# Designing a minibinder for a NifU family Fe-S cluster assembly protein

The target is a bacterial SUF system NifU family Fe-S cluster assembly protein.

Target sequence: MTNELMMLYQQLIVDHGKNPRNFGCMPDCSHHQEGHNPVCGDELTLYLSIKSNLIEDAMFSGKGCAISMASASLMTSAIKGHTVEYANELFQSFHQLMLEEEAPELDLGKIAVLSGVKKFPTRIKCATLGWHALKNILENKNEVAKTE

Starting binder: SGELAREIYNFGKNLIDQGEDPELVLVMVYQISEELAKEMSEEDKKLMEEYGKEFERIAEEARNQ

Backbone model:
């Protein structure tokens, strides 16, 4: 029924933006990464506790538009308890959904509701901010490739 | 008829009136519209285009506040 679908999407989109899951700092994190969107001024820090290729916990903090908050809430909920390899695959699938015209490789589950952001190309960076911070952590950007 | 489009519009508008973030409501409305596209009449599709533009204006105004 139409009402049930609408209430589901309200829960998955509006509620995650208003009441983001995994919101907060993680002082004891094994990895963290700041992200900044210079166009809209969004700022986000992603915190991961990774042990033996398992993402044991995921949190994020920051200030940004509601779309970036909803996206980070869905992202952290989806990667918590999963492997680094799964998180990489999830990132690739999200990239396909938002930035390419290819079907995502993985079933994105609840995250797929963010495809509506594609109607607003200037807001796509809001939806991807947390995901880029994730990619940076998983690629270990603190190696020697980093130069001044 | 345009009944499905009006149901979607009223749902989104009520959320905005209750104080929910218009940009999130706009994303929600577009996603619901995509999910229900095969069930929409031609009048529904026409109305959704107009309603989408209205939600876009509301969201733009809220962002500039």
């Amino acid at each position: 029924m139409t009402n049930e679908l609408m209430m589901l999407y309200q829960q998955l989109i509006v509620d995650h933006g208003k009441n983001p899951r995994n919101f907060g700092c993680m002082p004891d994190c094994s990895h963290h990464q700041e992200g900044h969107n210079p166009v809209c001024g969004d700022e986000l820090t992603l915190y991961l506790s990774i042990k033996s290729n398992l993402i044991e916990d995921a949190m994020f903090s920051g200030k940004g538009c509601a779309i970036s908050m909803a996206s980070a809430s869905l992202m952290t909920s989806a990667i918590k308890g999963h492997t680094v390899e799964y998180a990489n695959e999830l990132f690739q699938s999200f990239h396909q959904l938002m930035l390419e015209e290819e079907a995502p490789e993985l079933d994105l589950g609840k995250i797929a509701v963010l495809s509506g952001v594609k109607k607003f190309p200037t807001r796509i960076k809001c939806a991807t901010l947390g995901w880029h911070a994730l990619k940076n952590i998983l690629e270990n950007k603190n190696e020697v490739a980093k130069t001044e | 008829s345009g009944e499905l489009a009006r149901e979607i519009y009223n749902f989104g508008k009520n959320l905005i009136d209750q104080g929910e973030d218009p940009e999130l409501v706009l994303v929600m409305v577009y996603q619901i519209s995509e999910e229900l596209a095969k069930e929409m009449s031609e009048e529904d599709k026409k109305l959704m285009e107009e309603y989408g533009k209205e939600f876009e204006r509301i969201a733009e105004e809220a962002r500039n506040q």

All structures and binding effects here are model predictions, not experimental findings.

## 1. E23D

Problem: Binder Glu23, in helix 2, forms a salt bridge with target Arg123. Would E23D be preferred over the starting design?

Solution: Yes, it is predicted to bind better and becomes the baseline. Asp23 keeps the bridge and adds contact with target Ile67 and Arg123, suggesting that the shorter acid fits more snugly.

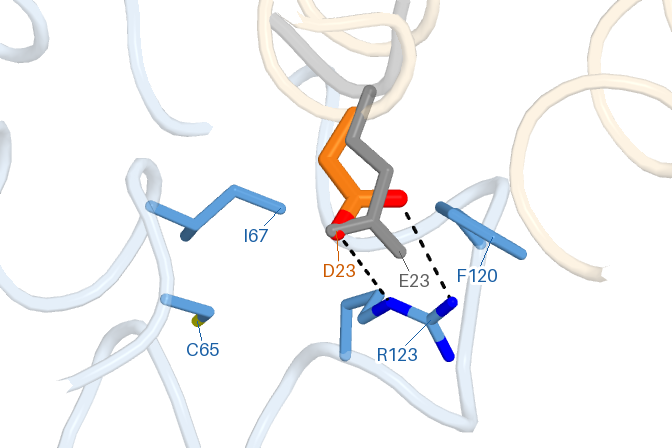
E23D near target Ile67 and Arg123, with the old side chain gray, the new orange and target residues blue. Only one of the repeated predictions is pictured each time, with dashes for its possible hydrogen bonds; some don't hold up in repeat predictions, and the text doesn't count them.

## 2. L4F/L36M

Problem: Binder Leu4, in helix 1, grazes target Thr2, while Leu36, in helix 2, rests on target Leu5. What change is expected from L4F/L36M?

Solution: None, so the baseline stays. Phe4 still only grazes, and Met36 adds target Thr2 without evident benefit.

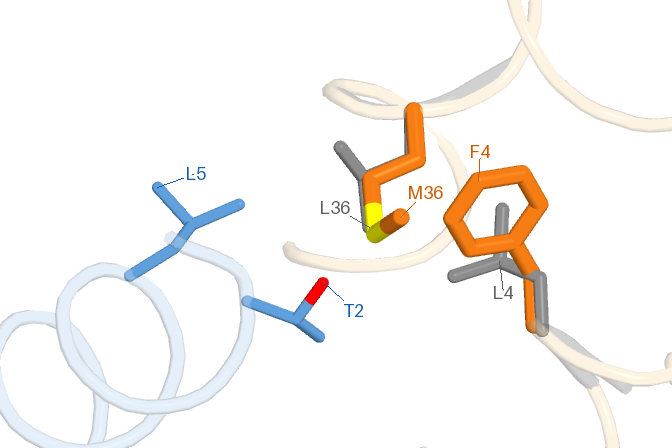
L4F/L36M near target Thr2 and Leu5.

## 3. E35R

Problem: Binder Glu35, in helix 2, lies against target Leu5 and Tyr9, hydrogen-bonding to the latter. Does E35R give the target a stronger partner?

Solution: No, a weaker one is predicted. Arg35 keeps the hydrogen bond but loses its packing on Tyr9, and binder Glu60 loses a salt bridge to target Arg123. Either loss may matter.

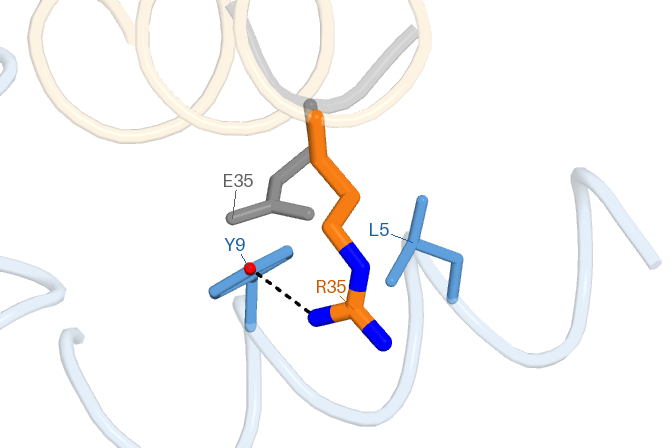
E35R near target Leu5 and Tyr9.

## 4. F11P/R63V

Problem: Binder Phe11, in helix 1, covers target Met6, Met7 and Gln10. Binder Arg63, in helix 3, presses against the similarly charged target Arg123. Judge F11P/R63V: does binding drop?

Solution: No, predicted binding holds steady, and the baseline stays. Pro11 retains only target Met6, while Val63 hardly reaches Arg123. Relief from repulsion may offset the lost packing.

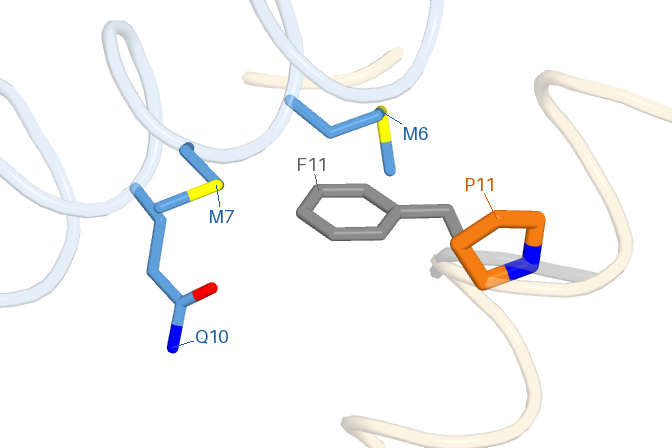
F11P near target Met6, Met7 and Gln10.

## 5. E20Y/I32F/L36F

Problem: Binder loop residue Glu20 touches target Val14 and pairs with Lys18. In helix 2, binder Ile32 meets target Met6 and Tyr9, and Leu36 meets target Leu5. Does E20Y/I32F/L36F weaken the interaction?

Solution: Yes, the model predicts weakening and cannot place the binder reliably. The added rings may crowd the interface, but none can be singled out.

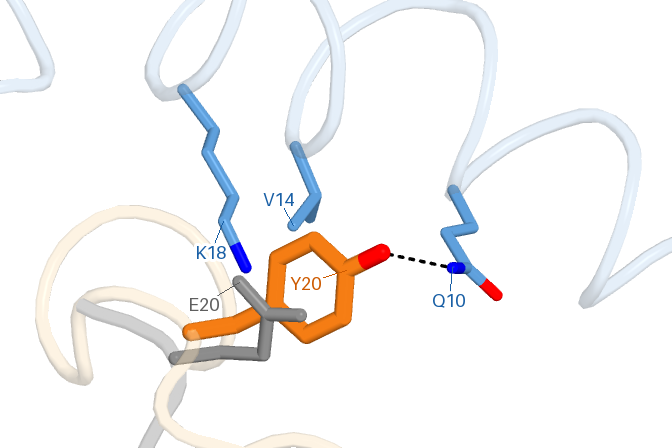
E20Y near target Gln10, Val14 and Lys18.

## 6. Q31N/E34D/L36F

Problem: In helix 2, binder Gln31 touches target Tyr9 and Val113 and hydrogen-bonds to Ser115 and the Gly116 backbone. Binder Glu34 has no steady partner, and Leu36 touches target Leu5. Would Q31N/E34D/L36F be preferred?

Solution: Yes, it is predicted to bind far better and becomes the baseline. Asn31 adds a hydrogen bond to the target's Val113 backbone, Asp34 pairs with target Lys119, and Phe36 adds target Thr2. Any of these could contribute.

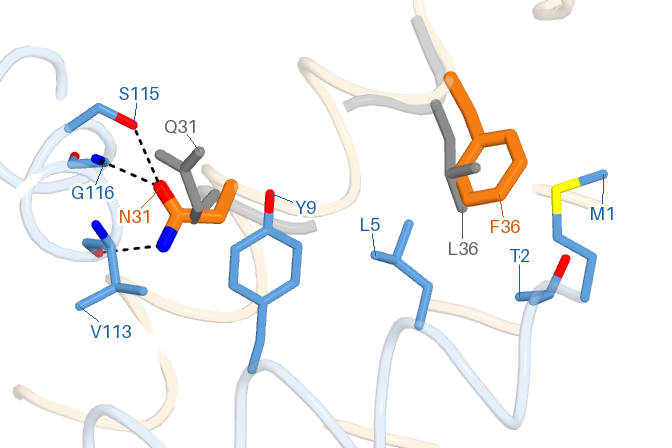
Q31N/L36F near target Thr2, Leu5, Val113, Ser115 and Gly116.

## 7. D21I/D34E

Problem: Binder loop residue Asp21 touches target Ala66, and Asp34 pairs with target Lys119. What is expected from D21I/D34E?

Solution: Decline. Ile21 adds target Lys18 and Glu34 keeps the salt bridge, so the contacts do not explain it.

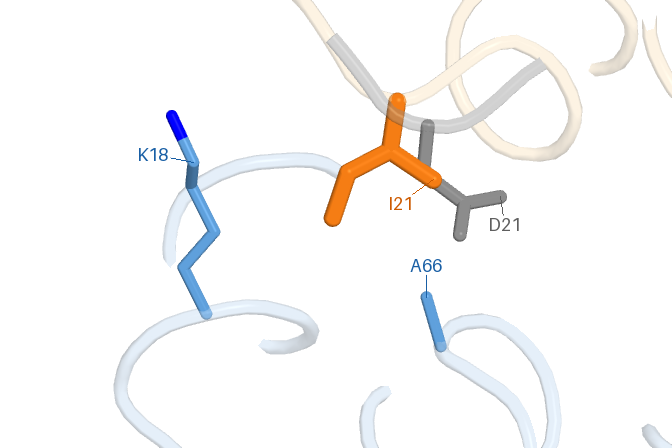
D21I near target Lys18 and Ala66.

## 8. E35R/E60L/R63Q

Problem: Binder Glu35 touches target Leu5. In helix 3, binder Glu60 hydrogen-bonds to target Thr122 and pairs with Arg123, which binder Arg63 also touches. Does E35R/E60L/R63Q make a stronger partner?

Solution: No, a weaker one is predicted. Arg35 and Gln63 hydrogen-bond to target Tyr9 and Arg123 respectively, while Leu60 trades its polar contacts for target Phe120. That trade may hurt, although E35R is already unfavorable alone.

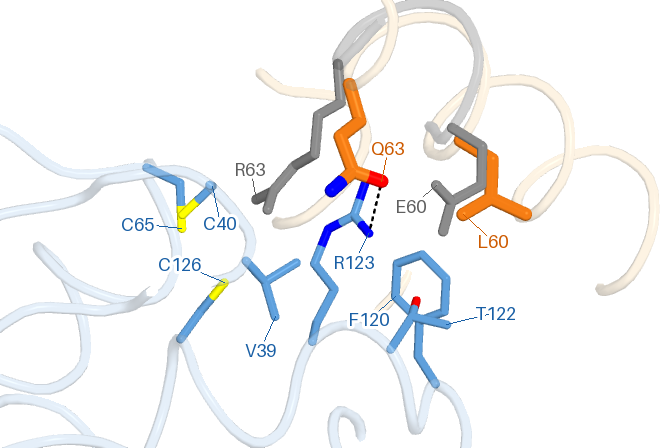
E60L/R63Q near target Phe120, Thr122 and Arg123.

## 9. E20Y/I32L

Problem: Binder Glu20 pairs with target Lys18, and Ile32 sits against target Met6 and Tyr9. Judge E20Y/I32L: does binding drop?

Solution: No, predicted binding climbs, giving a new baseline. The pose shifts, with Tyr20 lying on target Val14 and Lys18, and Leu32 on target Met6, Met7 and Gln10. Broader packing plausibly outweighs the lost salt bridge.

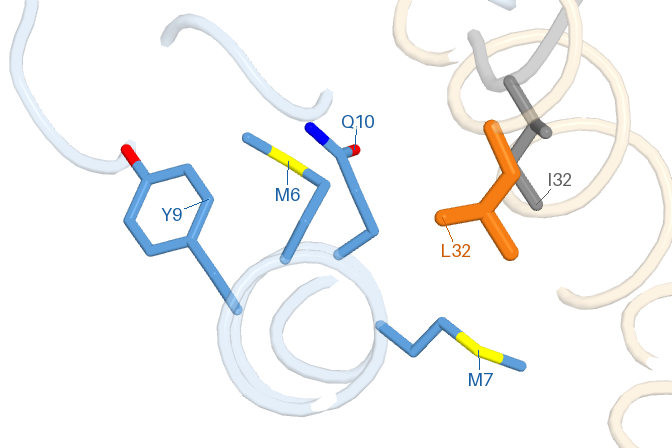
I32L near target Met6, Met7, Tyr9 and Gln10.

## 10. Y30Q

Problem: Binder Tyr30, in helix 2, leans on target Lys119 and Phe120. Does Y30Q weaken the interaction?

Solution: Yes, weakening is predicted. Gln30 keeps both neighbors and adds target Gly116, but a flexible amide probably covers this surface less well than a ring.

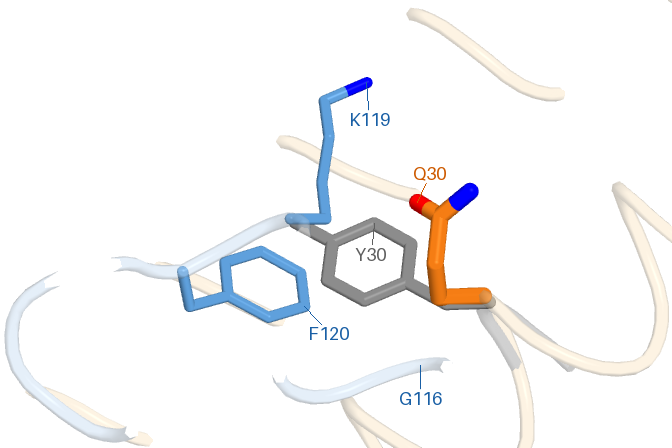
Y30Q near target Gly116, Lys119 and Phe120.

## 11. L4H/F11S/V27Q

Problem: Binder Leu4 skims target Asn3, and Phe11 touches target Met7 and Gln11. Binder Val27, in helix 2, nestles among target Ile13, Gly116, Val117 and Phe120. Would L4H/F11S/V27Q be preferred?

Solution: No, the baseline is predicted to bind far better, and the variant has no dependable pose. Burying polar Gln27 in a nonpolar pocket is a plausible cause, though it is not isolated.

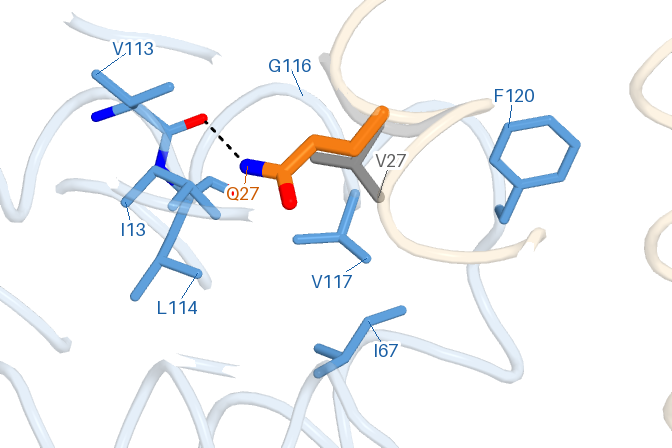
V27Q near target Ile13, Gly116, Val117 and Phe120.

## 12. D17E/N31M/D34K

Problem: Binder Asp17, in helix 1, has no steady partner, and Asp34 pairs with target Lys119. Binder Asn31 hydrogen-bonds to target Gln10, Ser115 and the Val113 and Gly116 backbone. What is expected from D17E/N31M/D34K?

Solution: Decline, and a large one. Glu17 and Lys34 hold no steady contacts, while Met31 only packs, against target Tyr9, Ile13 and Gly116. The lost hydrogen bonds are a likely cause.

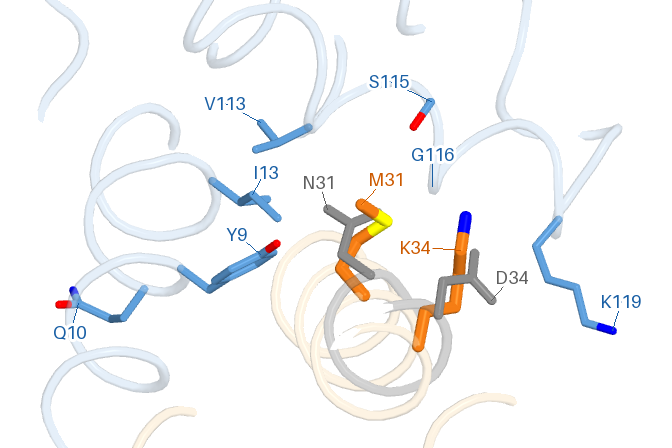
N31M/D34K near target Tyr9, Ile13, Gly116 and Lys119.

## 13. F36H

Problem: Binder Phe36 covers target Asn3, Met6 and Met7. Does F36H offer a stronger partner?

Solution: No, a far weaker one is predicted. The pose shifts, leaving His36 touching only target Met1. The methionine-rich patch apparently prefers a nonpolar side chain.

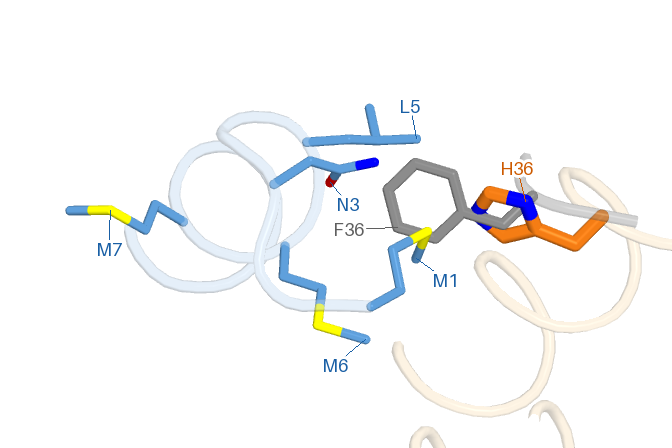
F36H near target Met1, Asn3, Met6 and Met7.

## 14. N31E

Problem: Binder Asn31 bonds to target Gln10, Ser115 and the nearby backbone. Judge N31E: does binding drop?

Solution: Yes, predicted binding drops sharply, and no reliable pose emerges. Charged glutamate cannot donate hydrogen bonds as an amide does, and is probably costly to bury.

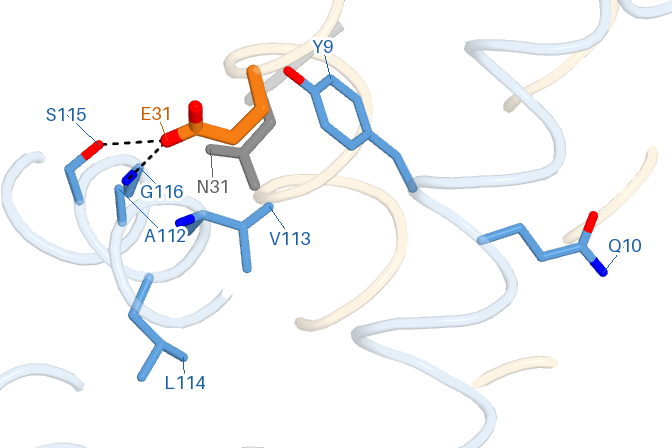
N31E near target Gln10, Val113, Ser115 and Gly116.

## 15. D34R/E39S/R63W

Problem: In helix 2, binder Asp34 pairs with target Lys119, and Glu39 brushes target Asn3. Binder Arg63 sits near target Arg123. Does D34R/E39S/R63W weaken the interaction?

Solution: No, the modelled interaction tightens, and this becomes the baseline. Arg34 hydrogen-bonds to target Ser115, Ser39 has no steady partner, and Trp63 lies on target Arg123 and Cys126. Replacing repulsion with packing may help, but the substitutions share the credit.

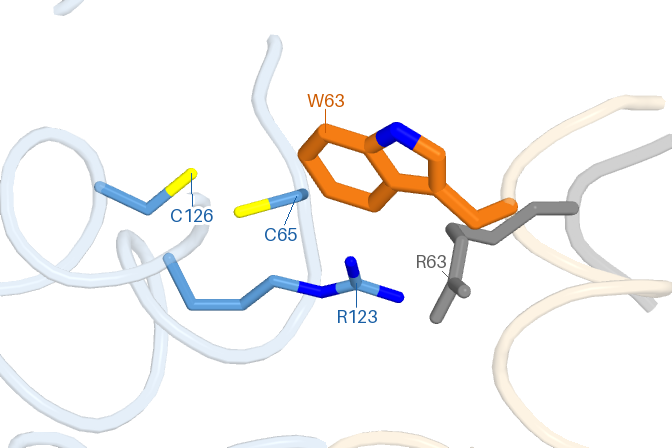
R63W near target Cys65, Arg123 and Cys126.

## 16. N31S

Problem: Binder Asn31 still links target Gln10 and Ser115 with the Val113 and Gly116 backbone. Would N31S be preferred?

Solution: No, the baseline is predicted to bind far better. Ser31 keeps the backbone bonds and touches target Tyr9, but loses Gln10 and Ser115. It seems too short to span the site.

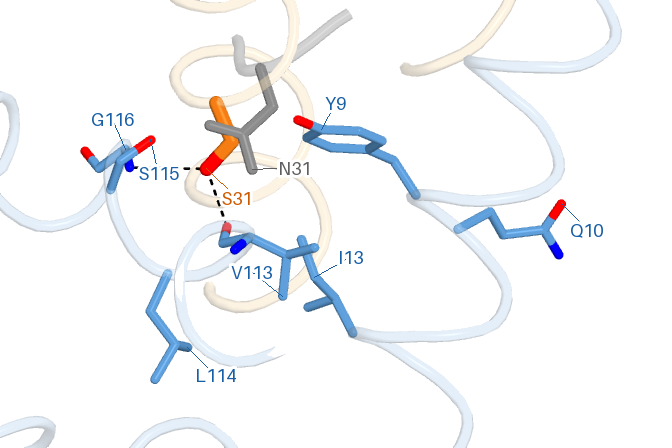
N31S near target Gln10, Val113, Ser115 and Gly116.

## 17. Y20L/V27K/E60N

Problem: Binder Tyr20 covers target Val14 and Lys18, Val27 meets target Ile13, Gly116 and Val117, and Glu60 pairs with target Arg123. What is expected from Y20L/V27K/E60N?

Solution: Decline, a steep one, with no trustworthy pose. A charge in the nonpolar pocket at binder position 27 is a likely problem, though the other substitutions may contribute.

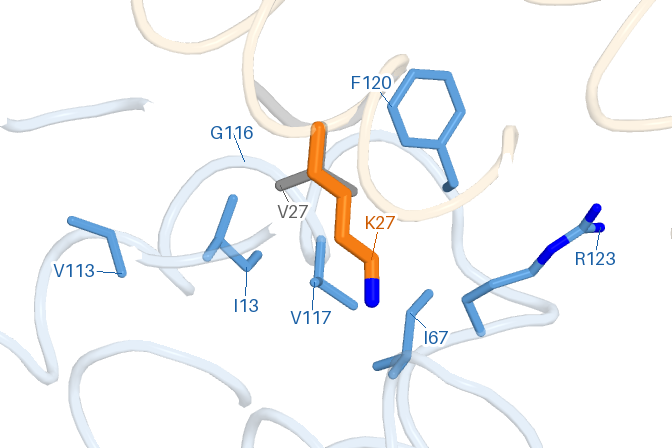
V27K, laid onto the earlier design's pose, near target Ile13, Gly116 and Val117.

## 18. L24F

Problem: Binder Leu24, in helix 2, fits among target Ile13, Val14, Ala66, Ile67 and Ala70. Does L24F make a stronger partner?

Solution: No, a weaker one is predicted. Phe24 gains target Leu12 and Gly17 but loses Val14, and the pose shifts. The ring is probably too bulky.

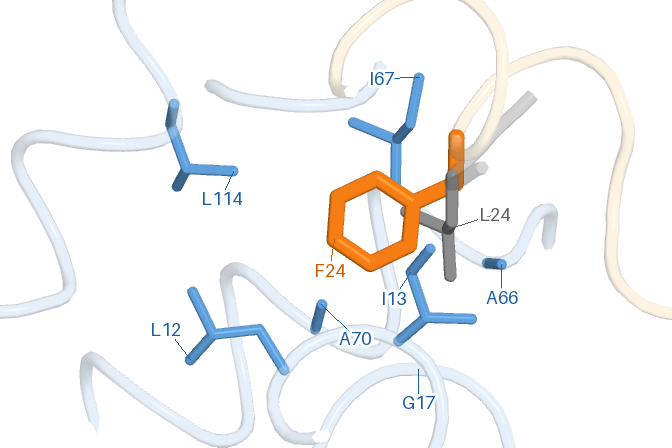
L24F near target Leu12, Ile13, Gly17, Ala66 and Ile67.

## What the predictions favor

Design 15 is the best overall and is predicted to bind far better than the start. It carries E20Y/E23D/Q31N/I32L/E34R/L36F/E39S/R63W.

Final binder: SGELAREIYNFGKNLIDQGYDPDLVLVMVYNLSREFAKSMSEEDKKLMEEYGKEFERIAEEAWNQ

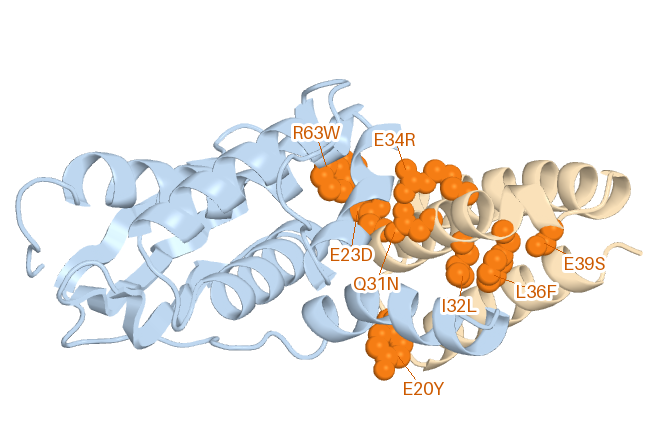
The final complex, with the target pale blue, the binder pale orange and side chains that differ from the start as orange spheres.

The predictions favor an interface built on binder helix 2. Modest nonpolar side chains, Leu24 and Val27, fill the groove around target Ile13. Leu32 and Phe36 cover the target's methionines, and Tyr30 lies along target Lys119. Binder position 31 calls for a neutral amide, with asparagine reaching both target side chains and backbone.

At the edges, the predictions favor the short acid Asp23 beside target Arg123. Binder Glu60, Trp63 and Tyr20 also look useful, though none is tested alone.

They disfavor extra bulk at binder position 24, glutamine at 30, arginine at 35, histidine at 36, and charged, nonpolar or undersized replacements at 31. Polar or charged residues at 27 are probably best avoided too.